The target was the glycine cleavage system H protein from Spirochaetota.

Target sequence: MGSLHFSRDHAWVRIEGSRAVVGISEFARSELGEVSYVELPPAGRRVARGEVVCSIDSLKSASDIYAPLSGTVAEANSRLAGEAGCALVNDDPQGEGWLFALDLEDPSELGELLDPEGYRRYLEEG

Starting binder sequence: SLRYKLSREDFERLRSGGRGRVQLEADPSRVYPRAFLERRKGKLYLYVPKSRTFFTLYRVIAIEPADDPDYVLVEVEDLQ

The predicted pose of the binder on its target:
């Protein structure tokens, strides 16, 4: 429960009551290198699991961020605004560098996510 | 330079500084076939997928019509 869940698209999820806080895994951050641009979703946007919600760029790489769960964007991390905000993603991607929070539409979708050990095994396979 | 199928409308939008992702013709020979162009902070980038999740970015320094009017030539900068 206090641990993170992970999608196969390298998003992490932390459940906080009826909300899910979402960011990128340390693996995704490492694959991107130093993040220099984050485009965040507006509050109120409904997303389906697997839909692209936002994107992240570094100098040489980028990632689309797929919704790990269906829901409505409750808020995006306002501290990521501006160039200085990318430091939060770079320094603490699985904590202070969170991207957005969802009000969940279907909590049963959590069963599709990997726990930390499952995610570790997934990374090793691939 | 790289050659991509792109509608005249999308080409003109990109040239005029328009924003938004412009999907390029899928390459069915690749596992991850869809590249796109998108302008970020005033600069145009080509996003070439390298996996399900990740893209390689190329800074676009020129985009010009090809001899075939359905195609454009994309010239990129090496970001290395």

All structures and binding effects described here were predicted by computation, and none was measured.

## Variant 1: Tyr47→Glu

Tyr47, on the binder's fifth strand, hydrogen-bonded to target Asp57 and lay against both Asp57 and Ala62. With glutamate in its place, predicted affinity decreased sharply, and no reliable bound arrangement emerged. Losing the ring and bringing a negative charge toward Asp57 probably both hurt.

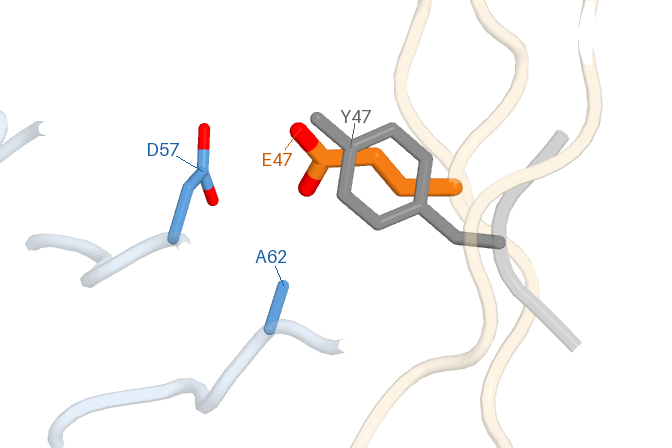
Tyr47→Glu, with the old side chain in gray, the new one in orange, and target Asp57 and Ala62 in blue. The close-ups each come from a single predicted structure, whose polar contacts are dashed; the text follows the consensus of the predictions, so the two can differ.

## Variant 2: Arg52→Glu

Binder loop residue Arg52 rested against target Asp9 in a salt bridge, while its backbone hydrogen-bonded to target Tyr66. The glutamate variant ranked worse than the starting design. Its placement on the target was uncertain, plausibly because attraction to Asp9 had become repulsion.

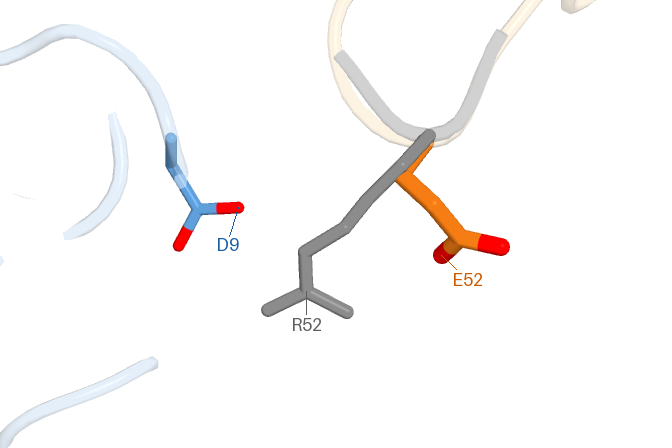
Arg52→Glu beside target Asp9.

## Variant 3: Tyr47→Arg

Binder Tyr47, the partner of target Asp57 and Ala62, was next changed to arginine. This mutation was computed to be highly unfavorable and gave no dependable pose. Since both charges had fared badly here, the position likely depended on tyrosine's flat ring and the placement of its hydroxyl.

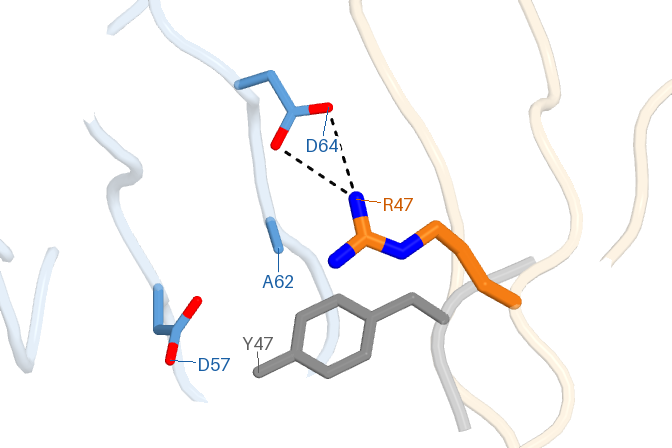
Tyr47→Arg with target Asp57, Ala62 and Asp64.

## Variant 4: Arg40→Thr

From the binder's fourth strand, Arg40 reached the target to touch Tyr37, hydrogen-bond to Ser55 and form a salt bridge with Asp57. The threonine variant was expected to be a weaker binder than the starting design. Thr40 kept no lasting contact, probably being too short. Binder Phe54 and Leu57 also lost some packing, and a new salt bridge from binder Arg3 to target Asp64 apparently did not compensate.

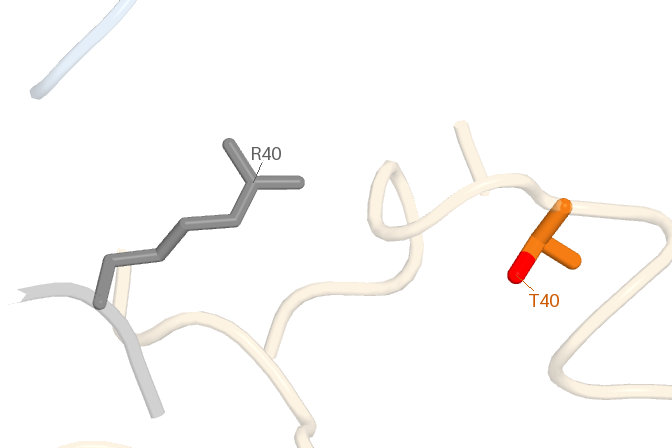
Arg40→Thr, with the old binder superimposed on the new pose.

## Variant 5: Phe54→Leu

Phe54, on the binder's sixth strand, nestled among target His10, Phe27, Ala28, Glu31, Leu32 and Ser63. Leucine ranked far lower, and the complex could not be modelled with confidence. Although also hydrophobic, leucine presumably could not fill this pocket as the broad ring had.

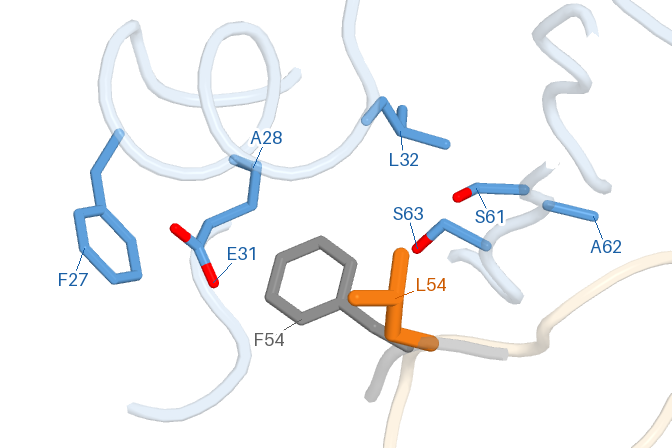
Phe54→Leu among target residues including Phe27, Ala28, Glu31, Leu32 and Ser63.

## Variant 6: Glu38→Arg

Glu38, on the binder's fourth strand, sat close to another negative charge, target Glu39. On mutation to arginine, predicted affinity increased greatly. Arg38 formed salt bridges with target Glu39 and Asp57 and a hydrogen bond with Ser55, though binder Arg40 and Leu57 gave up some packing. Replacing repulsion with attraction at this acidic patch was the likely benefit. This became the best design so far.

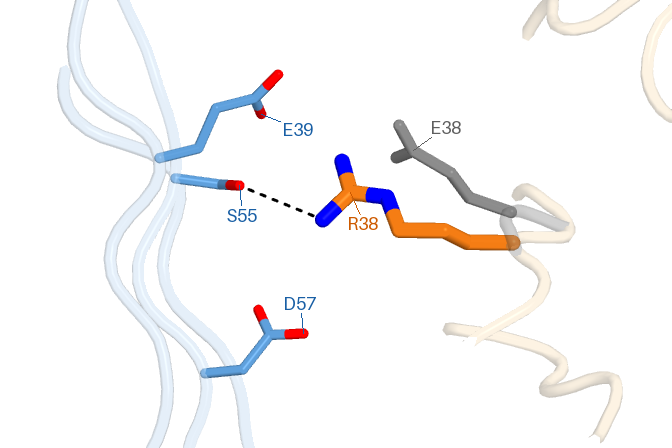
Glu38→Arg with target Glu39, Ser55 and Asp57.

## Variant 7: Phe36→Tyr

Phe36, on the same binder strand, had no persistent contact with the target. Tyrosine ranked better than the best design so far and was carried forward with Arg38. Tyr36 did not engage the target either. Binder Arg40 regained its packing against target Tyr37, while Arg38 lost its salt bridge to target Asp57, but these shifts did not clearly explain the gain.

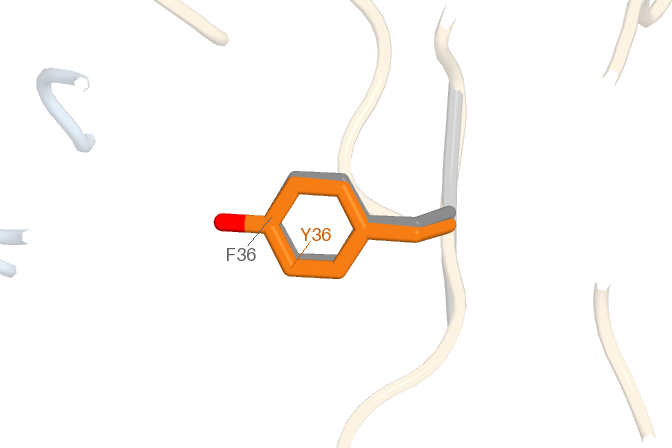
Close-up of Phe36→Tyr in the binder.

## Variant 8: Leu79→Gln

Near the binder's C-terminus, Leu79 hydrogen-bonded through its backbone to target Lys60. Glutamine left predicted affinity essentially unchanged and was not kept. Gln79 preserved that bond, leaned on Lys60 and added a hydrogen bond to its backbone. The new contacts may have done little more than replace interactions with water.

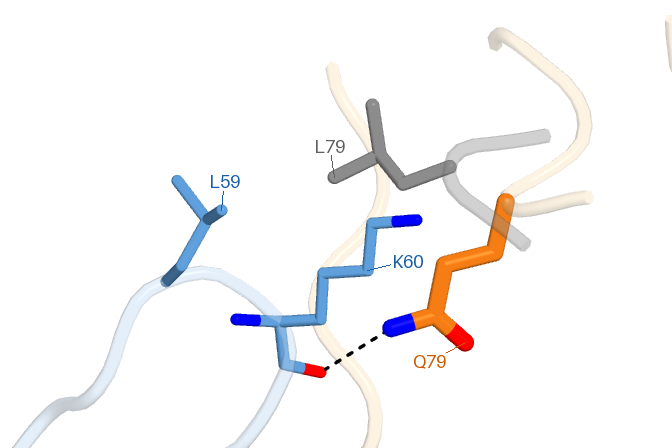
Leu79→Gln next to target Leu59 and Lys60.

## Variant 9: Arg19→Lys

In the best design so far, binder loop residue Arg19 formed a salt bridge with target Asp64. The change to lysine was computed to be unfavorable. The bridge survived, and binder Gln80 gained a backbone hydrogen bond to target Lys60, so the contacts did not account for the decline. Arginine's longer reach and broader charged group may have suited Asp64 better.

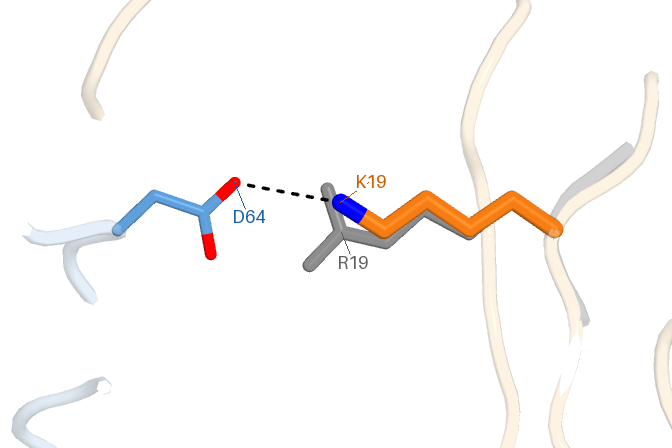
Arg19→Lys with target Asp64.

## Variant 10: Phe54→Ile

Binder Phe54, now touching target His10, Ala28, Glu31, Leu32 and Ser63, was replaced by isoleucine. The variant ranked lower than the best design so far. Ile54 retained only Ser63, and several other binder contacts rearranged. As with leucine, a smaller aliphatic side chain seemed a poor substitute for the ring that reached the target's helix.

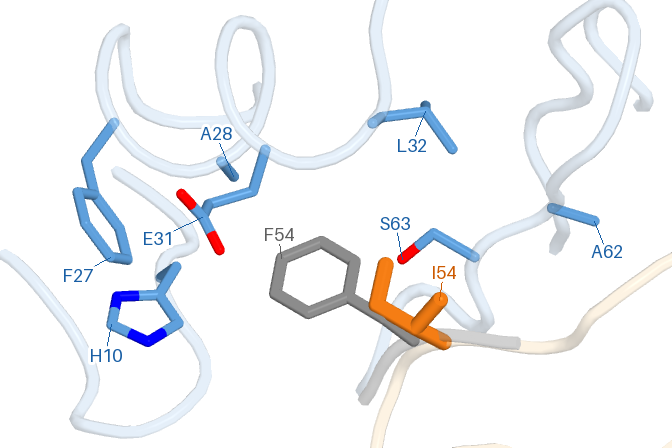
Phe54→Ile among target residues including His10, Ala28, Glu31, Leu32 and Ser63.

## Variant 11: Ile61→Leu

Ile61, on the binder's seventh strand, made no sustained contact with the target. Leucine ranked about the same and was not adopted. It formed no lasting contact either, consistent with a conservative swap outside the interface.

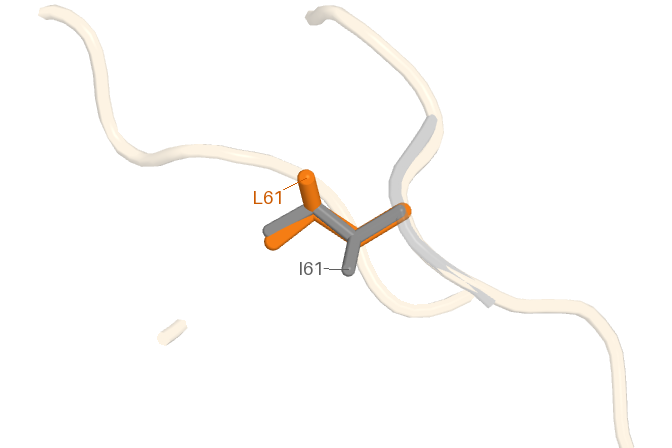
Close-up of Ile61→Leu in the binder.

## Variant 12: Leu57→Arg

Leu57, on the binder's sixth strand, lay along target Lys60, Ser61 and Ala62 and shared a backbone hydrogen bond with Lys60. The arginine variant was expected to be a stronger binder and became the best design so far. Arg57 kept the backbone bond and packed against target Asp57, Leu59, Lys60 and Ser61. It also formed a salt bridge with Asp57 and hydrogen bonds to the backbones of Ser58 and Leu59. Elsewhere, binder Arg40 gained a hydrogen bond to target Ser55, and binder Thr53 lost touch with target His10. Arginine probably helped by satisfying both the acid and the adjoining loop backbone.

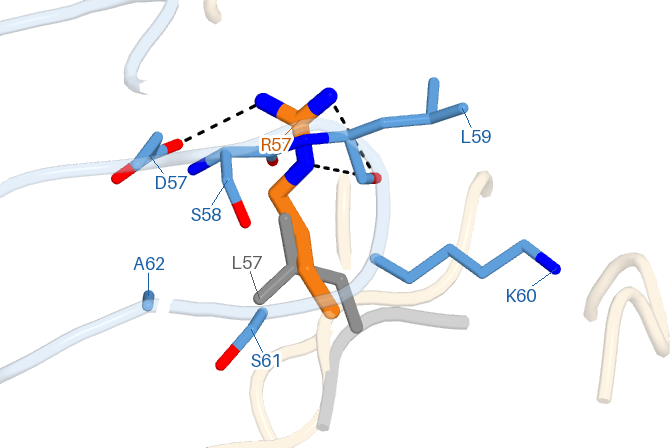
Leu57→Arg alongside the target segment from Asp57 to Ala62.

## Variant 13: Thr53→Tyr

Binder loop residue Thr53 was by now linked to the target only by a backbone-to-backbone hydrogen bond with Asp64. Tyrosine brought a large decrease in predicted affinity. Tyr53 kept the bond and added packing against target Asp9, His10 and Tyr66. However, binder Phe54 lost target His10 and Ala28, and binder Arg40 lost its bond to target Ser55. The bulky ring may have unseated its neighbor, trading valuable contacts for poorer ones.

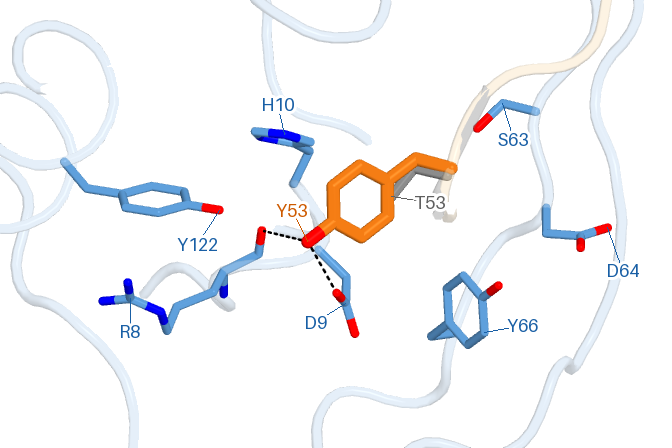
Thr53→Tyr with target residues including Asp9, His10, Asp64 and Tyr66.

## Variant 14: Arg19→Phe

Binder Arg19, still paired with target Asp64, was changed to phenylalanine. This variant ranked much worse than the best design so far. Phe19 found no stable partner on the target. Loss of the salt bridge was the likely cause, in keeping with the milder penalty for lysine, which had retained the charge.

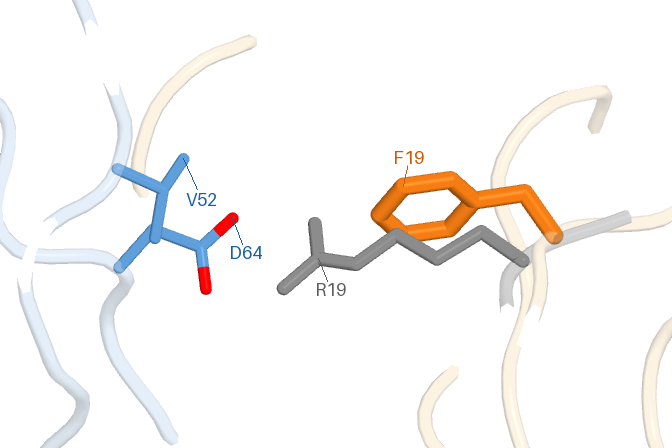
Arg19→Phe near target Val52 and Asp64.

## Variant 15: Leu44→Pro

Leu44, on the binder's fifth strand, had no regular contact with the target. Proline was computed to be roughly neutral and was not carried forward. Pro44 also stayed out of the interface. Proline often disrupts strands because it lacks a backbone NH, but this site appeared to tolerate it.

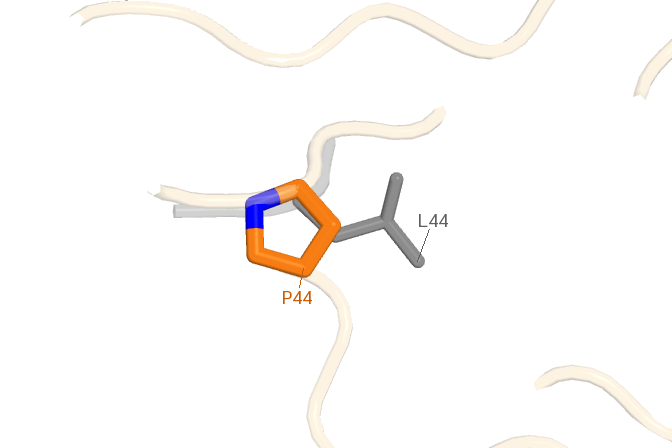
Close-up of Leu44→Pro in the binder.

## Variant 16: Arg57→Trp

Binder Arg57 paired with target Asp57 and held the adjoining stretch from Ser58 to Ser61. With tryptophan there, the design was expected to be a far weaker binder. Trp57 hydrogen-bonded to the backbones of target Ser58 and Ser61 but packed only against Ser61, losing the salt bridge and the backbone bond to Lys60. Binder Arg38 regained contacts, while binder Arg34, Arg40 and Leu79 lost polar ones. The rigid, uncharged ring probably could not follow the target loop as arginine had.

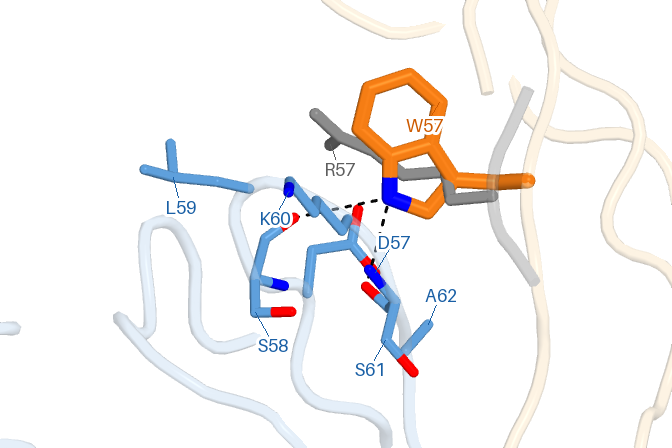
Arg57→Trp alongside the target segment from Asp57 to Ala62.

## The best design and what the target favored

The best design overall was variant 12, carrying Phe36→Tyr + Glu38→Arg + Leu57→Arg. It ranked far higher than the starting design, and its interface was predicted with confidence.

Final binder sequence: SLRYKLSREDFERLRSGGRGRVQLEADPSRVYPRAYLRRRKGKLYLYVPKSRTFFTRYRVIAIEPADDPDYVLVEVEDLQ

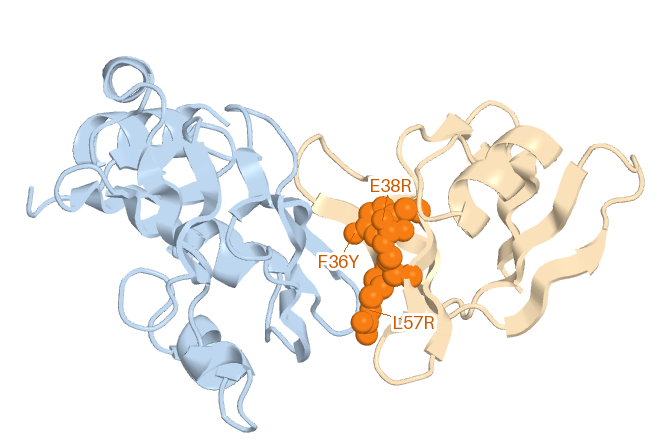
The final complex, with the target in pale blue, the binder in pale orange and side chains that differ from the start as orange spheres.

The predictions favored a binder whose Thr53, Phe55 and Arg57 paired backbone to backbone with target Asp64, Ala62 and Lys60. Aromatic side chains appeared to anchor this pairing: binder Phe54 in the pocket between target His10 and the helix bearing Ala28 and Leu32, and binder Tyr47 against target Asp57 and Ala62.

Around that core, they favored arginines facing the target's acids: binder position 19 toward Asp64, which binder Arg34 also engaged, positions 40 and 57 toward Asp57, and position 52 toward Asp9. Arginine was also preferred at binder position 38, but it held no steady contact in the final design, so removing glutamate's repulsion may have mattered most. Tyrosine was preferred at binder position 36 for no evident reason.

On the binder, the predictions argued against glutamate near the target's acids, charged replacements for Tyr47, aliphatic replacements for Phe54, a short side chain at 40, lysine at 19, and the bulky aromatics tried at 19, 53 and 57. Extra contacts alone did not ensure higher predicted affinity, especially when established ones were lost in exchange.